# Swapping side chains on a nanobody against a DUF3572 protein

The target is a DUF3572 family protein from Phaeovulum.

Target sequence: MRIGQDTAEDLAASATIWLAGDPEIAGGFLSATGLAPEDLAQVAGDRGFLLAVLDYLLQRDDWVLAFARDQGIDPALPMLARQVLAGRAGMNWT

Starting nanobody, numbered sequentially along the chain: QVQLVESGGGLVQAGGSLRLSCAVSGRTSDINILGWFRQAPGKEREFVATISWLYGITLYADSVKGRFTISRDTAKNMVFLQMNSLKIEDTALYYCAVSLPGRQPNARLRSTYDYWGQGTQVTVSS

Predicted complex (target, then binder):
Amino acid sequence: MRIGQDTAEDLAASATIWLAGDPEIAGGFLSATGLAPEDLAQVAGDRGFLLAVLDYLLQRDDWVLAFARDQGIDPALPMLARQVLAGRAGMNWT
Amino acid sequence: QVQLVESGGGLVQAGGSLRLSCAVSGRTSDINILGWFRQAPGKEREFVATISWLYGITLYADSVKGRFTISRDTAKNMVFLQMNSLKIEDTALYYCAVSLPGRQPNARLRSTYDYWGQGTQVTVSS
Repeated sequence: MRIGQDTAEDLAASATIWLAGDPEIAGGFLSATGLAPEDLAQVAGDRGFLLAVLDYLLQRDDWVLAFARDQGIDPALPMLARQVLAGRAGMNWT
Repeated sequence: QVQLVESGGGLVQAGGSLRLSCAVSGRTSDINILGWFRQAPGKEREFVATISWLYGITLYADSVKGRFTISRDTAKNMVFLQMNSLKIEDTALYYCAVSLPGRQPNARLRSTYDYWGQGTQVTVSS
């Protein structure tokens, strides 16, 4: 039920590659964040960037389901990874 | 339409370094991601690293993270794999591969990649 920091970062990096492969999704992310395309590689390892990627993905249930299907993972993992990257203050046990 | 030629393989002692190169030619205008895979004798071809062509975003296999660095030069249509702190278990035939735009793929899967090189051998000795 829990994932570690490294797993959460890897999942967020996979999500970054995934959204970059669709010009509409990538364009929306760049517009929403104000990032220029040429700046992405410089920030792509940054925890704040990875968190923004997951937050963007999580805005649409259909994107979450498509990403999880493409990666062969549980659709609950993107939200869990987001919570790990945000730190313990963002975690909820229920 | 797309051709890939790897180079830079060879024999190296454990702890040493090698730099692999992949020259990409043909119809290169729509490259999505480029990756390195490797295959040891008797094993399946496994993911090593990938880089987004347009954005430079990278992803690594756990076994090479911190030791290998993938990079690209879009002006020269080249992809590189800098391999440091080499281990005997890194011995394999290393393949360069390219995915064209389409479905948003799993970069870790070999089925994601449309074109492949013939490979370059890396042999790590003790």

All structures and binding effects here are computed predictions, with no experimental measurements behind them.

## Trial 1: G56Y and N106M

The thing to know about G56Y with N106M is that it greatly weakens predicted binding compared with the starting design, our first reference. The binder's Gly56 only grazes target Ala41, while Asn106 hydrogen-bonds to the backbone of target Gln71. Methionine's side chain cannot donate that bond, and tyrosine may crowd CDR2, but the variant has no reliable pose to check.

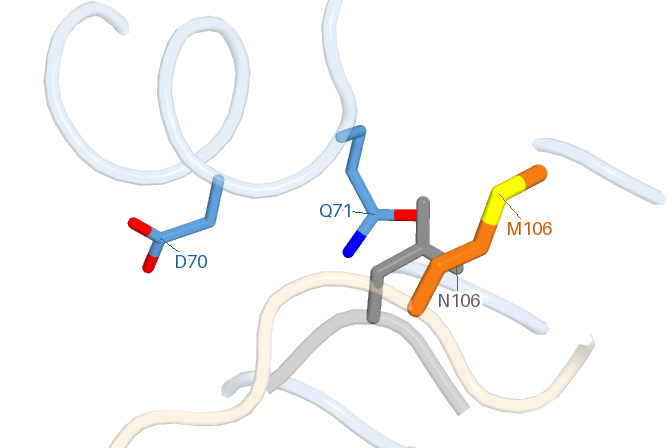
N106M near target Asp70 and Gln71, with the old side chain gray, the new one orange and target residues blue. Dashes in these pictures mark polar contacts in a single prediction; the text counts only contacts that most of the models share.

## Trial 2: I57Y and L59F

I57Y and L59F in the binder are expected to lower affinity sharply. In CDR2, Ile57 rests against target Thr16, Ile17, Leu40 and Ala44, and Leu59 against target Ala13. No convincing complex forms with two aromatic rings here, perhaps for lack of room.

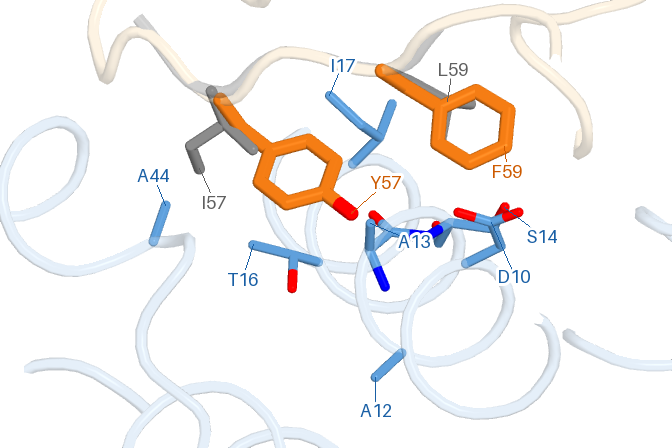
I57Y and L59F overlaid on the reference pose, near target Ala13, Thr16, Ile17 and Ala44.

## Trial 3: I33A and Q104R

For the I33A and Q104R variant, predicted binding strength grows. Position 33 skims target Ile17 either way. In CDR3, Arg104 still touches target Trp18 but loses glutamine's other contacts, including a hydrogen bond. The gain may lie in CDR2, where Leu54 now meets target Leu40 and Tyr55 reaches target Thr16 and Phe49. This becomes the reference.

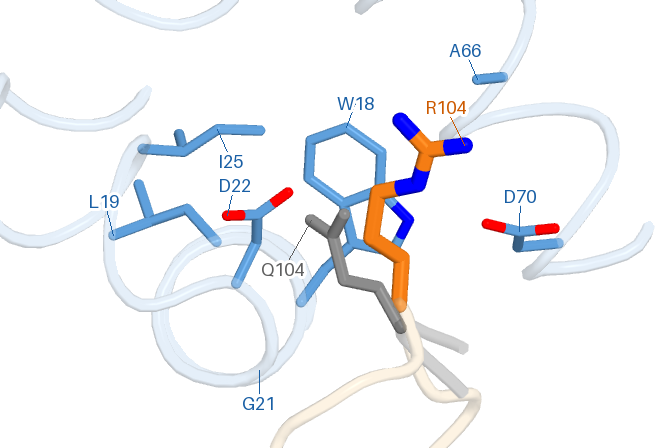
Q104R beside target Trp18, Gly21 and Asp22.

## Trial 4: N32I and Y55M

N32I with Y55M weakens the modelled interaction. In CDR1, Ile32 adds a contact with target Gly21, but the binder's Met55 loses tyrosine's contacts with target Ala20 and Phe29. A flexible chain probably fills this hydrophobic patch less well than a ring.

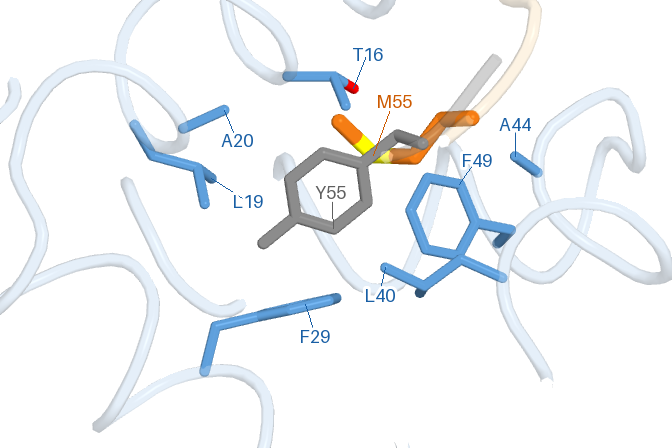
Y55M among target Thr16, Ala20, Phe29, Leu40 and Phe49.

## Trial 5: P101Q

P101Q in the binder's CDR3 is expected to leave affinity about intact. Proline's contact with target Pro23 gives way to a hydrogen bond to the backbone of target Ala20, and binder Arg103 gains a backbone bond with target Gly21. The trade seems even, and the reference stays.

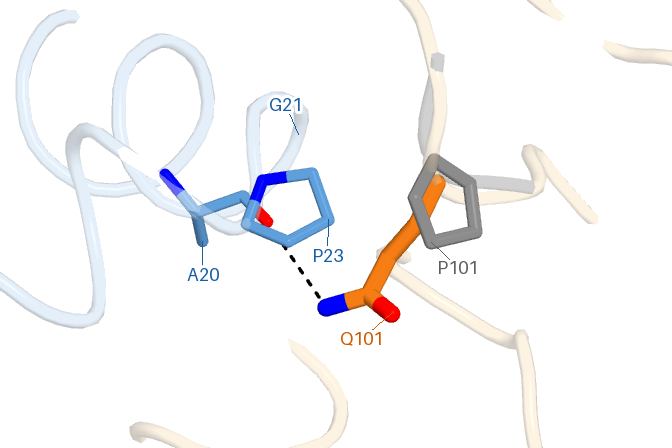
P101Q near target Ala20, Gly21 and Pro23.

## Trial 6: N32Q, L54V and R104M

With N32Q, L54V and R104M, computed binding strength shrinks. Gln32 and Val54 loosen their hold on target Ala20 and Leu40, respectively, and position 104 moves from target Trp18 to Ile17. New contacts elsewhere, including a salt bridge to target Asp70, apparently cannot offset these changes and binder Gly102's lost backbone bond.

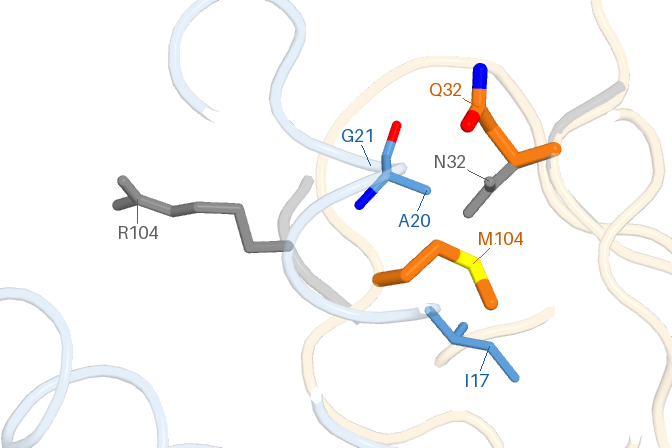
R104M and N32Q near target Ile17, Ala20 and Gly21, with the reference overlaid on the variant's pose.

## Trial 7: N32W and G102T

The thing to know about N32W with G102T is that it severely weakens the predicted interaction. The binder's Asn32 lies against target Ala20, and its Gly102 pairs backbones with target Gly21. Larger side chains may obstruct this close approach, though the variant yields no dependable pose.

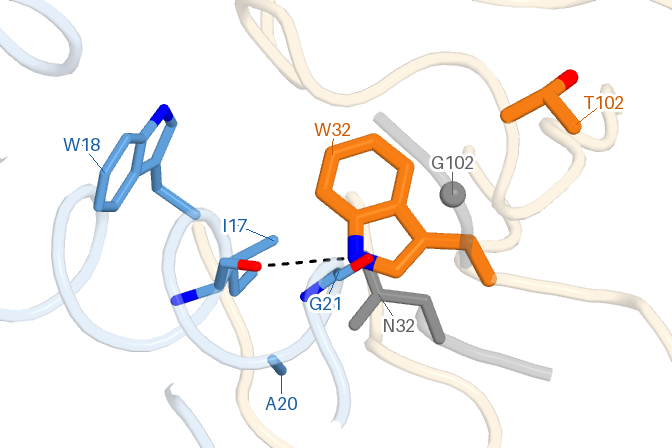
N32W and G102T near target Ile17, Trp18, Ala20 and Gly21.

## Trial 8: T50M, I57W and P105E

T50M, I57W and P105E are expected to lower affinity. The nanobody docks differently: position 57 leaves the target's Ala13 and Phe49 for a patch around Leu58 and Met79. Glu105 loses proline's contacts with target Ile17, Trp18 and Gln71, while position 50 stays peripheral. The original site may tolerate the added bulk or charge poorly.

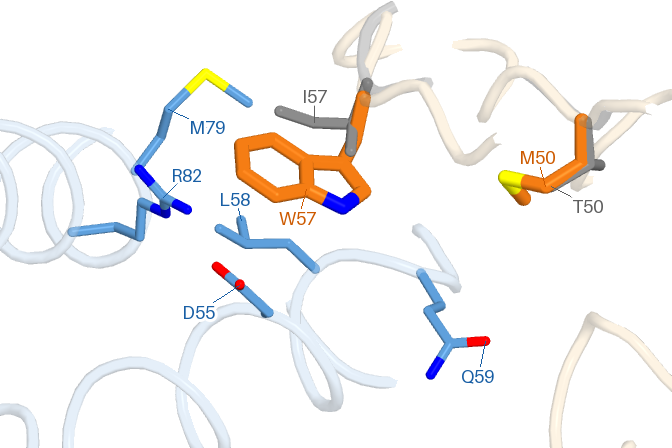
I57W and T50M near target Leu58, Gln59 and Met79, with the reference overlaid on the variant's pose.

## Trial 9: R104P

For the R104P variant, predicted binding strength drops. Arginine leans on target Trp18, whereas proline scarcely reaches it. This lone swap suggests that contact with the indole ring matters, although proline may also strain the loop.

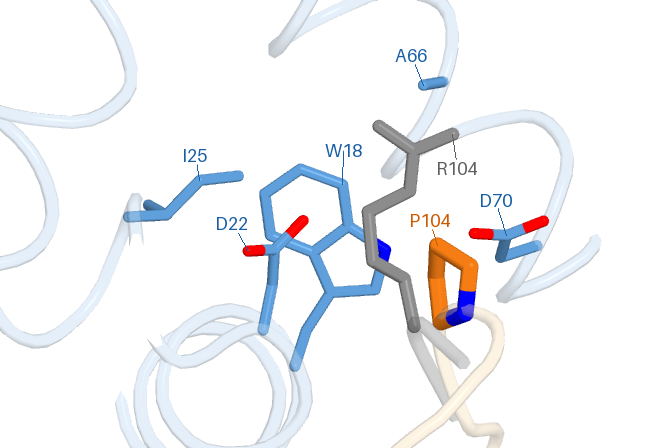
R104P beside target Trp18, Asp22 and Asp70.

## Trial 10: G102R, R103I and N106D

Together, G102R, R103I and N106D greatly weaken the modelled interaction. The contacts do not explain why. Position 102 keeps its backbone bond to target Gly21, 103 remains marginal, and 106 still touches target Gln71. Binder Arg104 even gains a salt bridge with target Asp70.

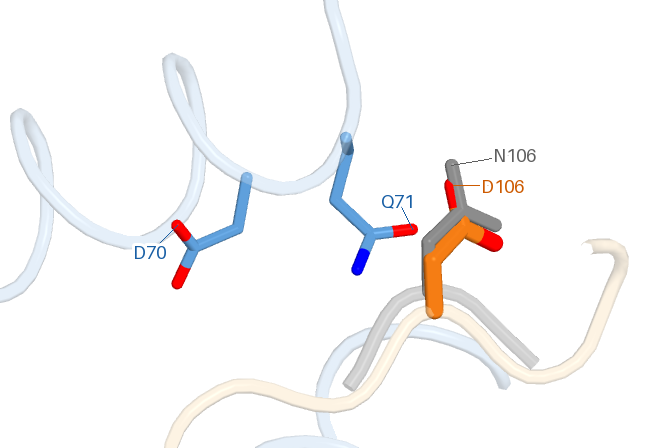
N106D beside target Asp70 and Gln71.

## Trial 11: R108K

R108K in the binder's CDR3 is expected to reduce affinity. Arginine forms a salt bridge with target Asp10, while lysine finds no lasting partner. Both are positive, so arginine's longer reach and broad guanidinium group probably make the difference.

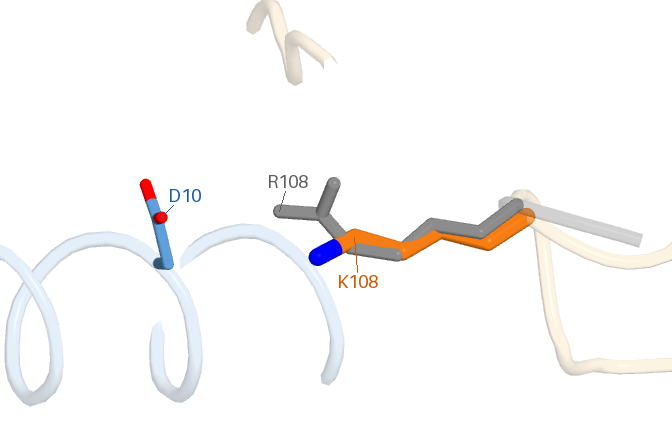
R108K with target Asp10.

## Trial 12: Y55V and N106T

For the Y55V and N106T variant, computed binding strength falls steeply, and no credible pose emerges. In the reference, Tyr55 spans target Thr16, Ala20, Phe29, Leu40 and Phe49, and Asn106 touches target Gln71. Valine is likely too small to replace the ring, though either swap could be responsible.

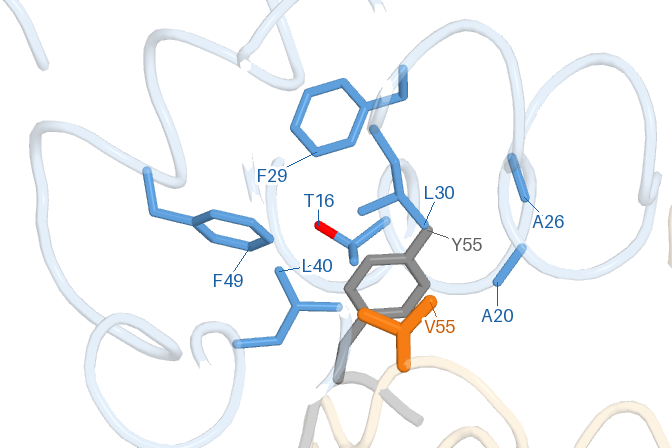
Y55V among target Thr16, Ala20, Phe29, Leu40 and Phe49.

## Trial 13: N32Y, L59Y and R108F

The thing to know about N32Y, L59Y and R108F is that they leave the predicted interaction far weaker. The pose shifts, with Tyr32 hydrogen-bonding to target Ile17 and Tyr59 to target Thr16 and Ala44. But Phe108 cannot form the salt bridge to target Asp10, and binder Tyr55 loses target Thr16 and Phe49. The new bonds seem poor compensation.

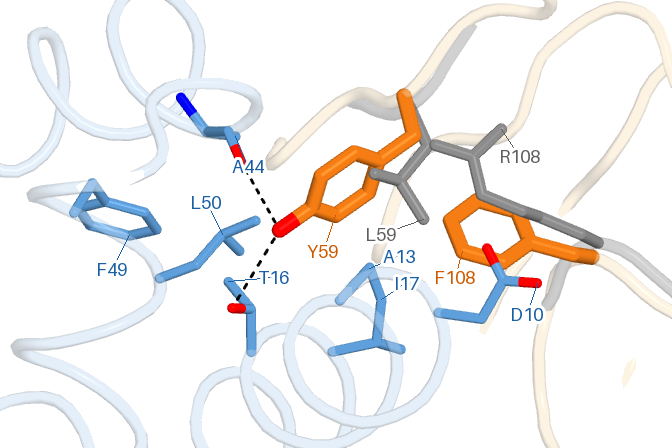
L59Y and R108F near target Asp10, Ala13, Thr16 and Ala44, with the reference overlaid on the variant's pose.

## Trial 14: S52W, L54D and G102R

S52W, L54D and G102R are expected to cut affinity heavily. The nanobody adopts another pose, with CDR2's Trp52 against target Thr33, Gly34 and Leu35, where serine had only brushed Ile17. Asp54 loses target Leu40, plausibly because a carboxylate suits that greasy neighbor badly, and Arg102 loses the backbone bond to target Gly21.

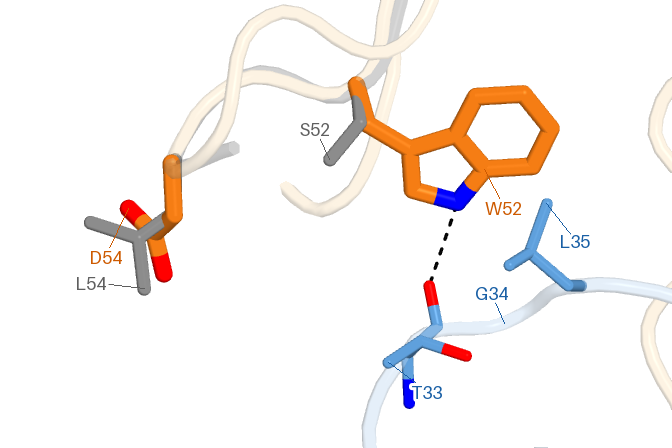
S52W and L54D with target Thr33, Gly34 and Leu35, the reference overlaid on the variant's pose.

## Trial 15: I57V, S99A and P101Q

With I57V, S99A and P101Q, predicted binding strength grows. The smaller Val57 keeps target Ala13, Thr16 and Phe49 and exchanges Ala44 for Ile17. Position 99 has no stable target contact before or after, and Gln101 again bonds to target Ala20. P101Q alone was neutral, so the gain presumably involves at least one of its companions. All three enter the reference.

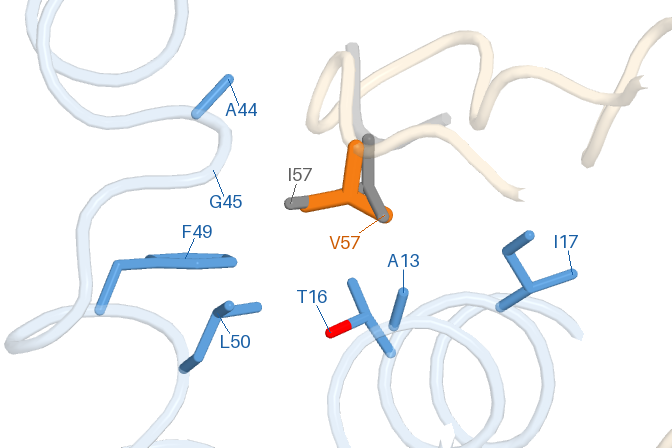
I57V among target Ala13, Thr16, Ile17 and Phe49.

## Trial 16: Y55F

The thing to know about Y55F is that it strengthens the modelled interaction. Phenylalanine keeps tyrosine's contacts with target Thr16, Ala20, Phe29, Leu30, Leu40 and Phe49, and adds Leu19. Shedding the hydroxyl probably lets the ring settle better among these mostly nonpolar neighbors. The swap joins the reference.

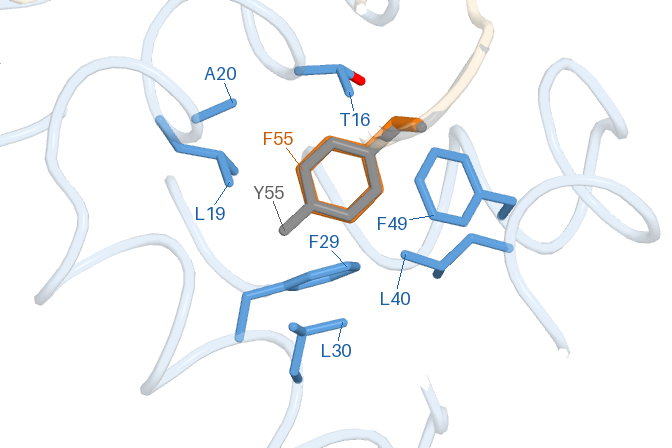
Y55F among target Leu19, Phe29, Leu30, Leu40 and Phe49.

## Trial 17: L59Y and R104F

L59Y and R104F in the binder are expected to lower affinity greatly. Tyr59 keeps target Asp10 but loses Ala13 and Ser14. Phe104 still meets target Trp18, yet cannot make the salt bridge that arginine now forms with target Asp22. Binder Arg108 also loses its bridge to target Asp10, so weaker charge pairing may contribute.

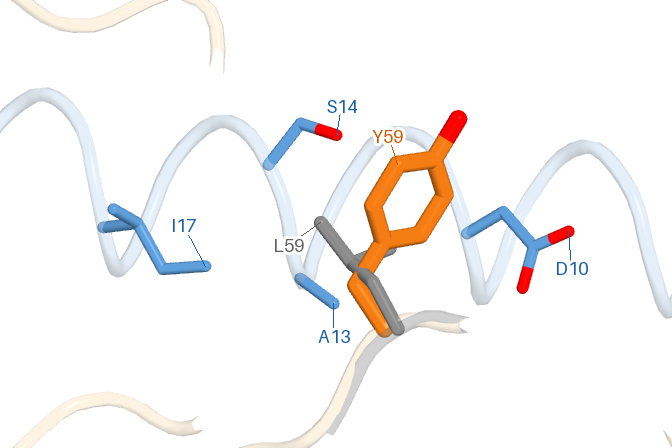
L59Y near target Asp10, Ala13, Ser14 and Ile17.

## Trial 18: F55Q, V57N and Q101W

For the F55Q, V57N and Q101W variant, computed binding strength plunges, leaving no trustworthy pose. Polar amides replace two hydrophobic side chains that sit against target Thr16 and Phe49, and tryptophan replaces the glutamine bonded to target Ala20. Lost hydrophobic packing is a likely cause.

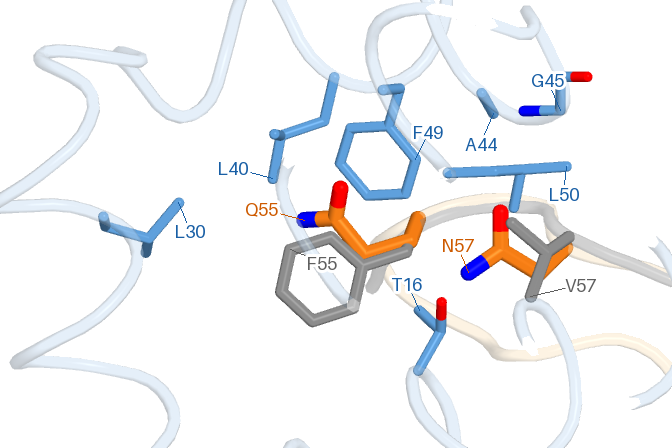
F55Q and V57N overlaid on the reference pose, near target Thr16, Leu40 and Phe49.

## The design with I33A, Y55F, I57V, S99A, P101Q and Q104R

The best design overall comes from trial 16. It has a confidently modelled interface and is predicted to bind far better than the start.

Final sequence: QVQLVESGGGLVQAGGSLRLSCAVSGRTSDINALGWFRQAPGKEREFVATISWLFGVTLYADSVKGRFTISRDTAKNMVFLQMNSLKIEDTALYYCAVALQGRRPNARLRSTYDYWGQGTQVTVSS

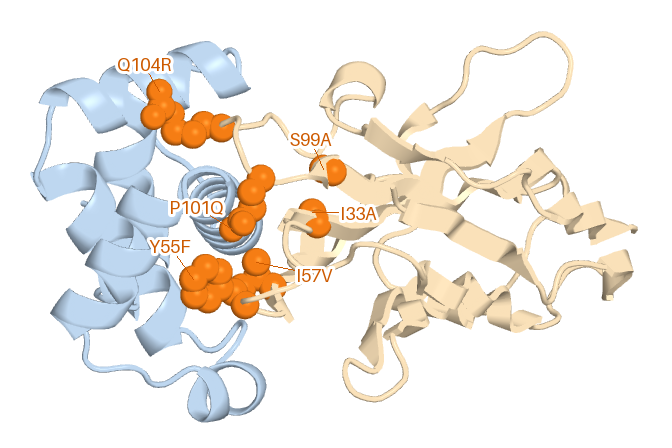
The whole final complex, target pale blue and binder pale orange, with side chains that differ from the start as orange spheres.

## What this target wants from a binder

The predictions favor a hydrophobic CDR2. Phenylalanine does best of the residues tried at 55, facing target Leu19, Phe29, Leu30, Leu40 and Phe49. Around it, the binder's Leu54, Val57 and Leu59 supply moderately sized aliphatic side chains.

In CDR3, they favor arginine at 104, against target Trp18 and Asp22, and at 108, where it joins framework Lys65 in pairing with target Asp10. The binder's Gln101, Gly102 and Asn106, along with Asn32 in CDR1, hydrogen-bond to the target's backbone, while its Pro105 covers target Ile17 and Trp18.

The clearest things to avoid are proline at 104 and lysine at 108, each unfavorable alone. Designs also fare worse without a ring at 55, with aromatics at 32, 57 or 59, or without glycine at 102, though those warnings come from combined swaps. Extra hydrogen bonds or salt bridges do not by themselves assure better predicted binding.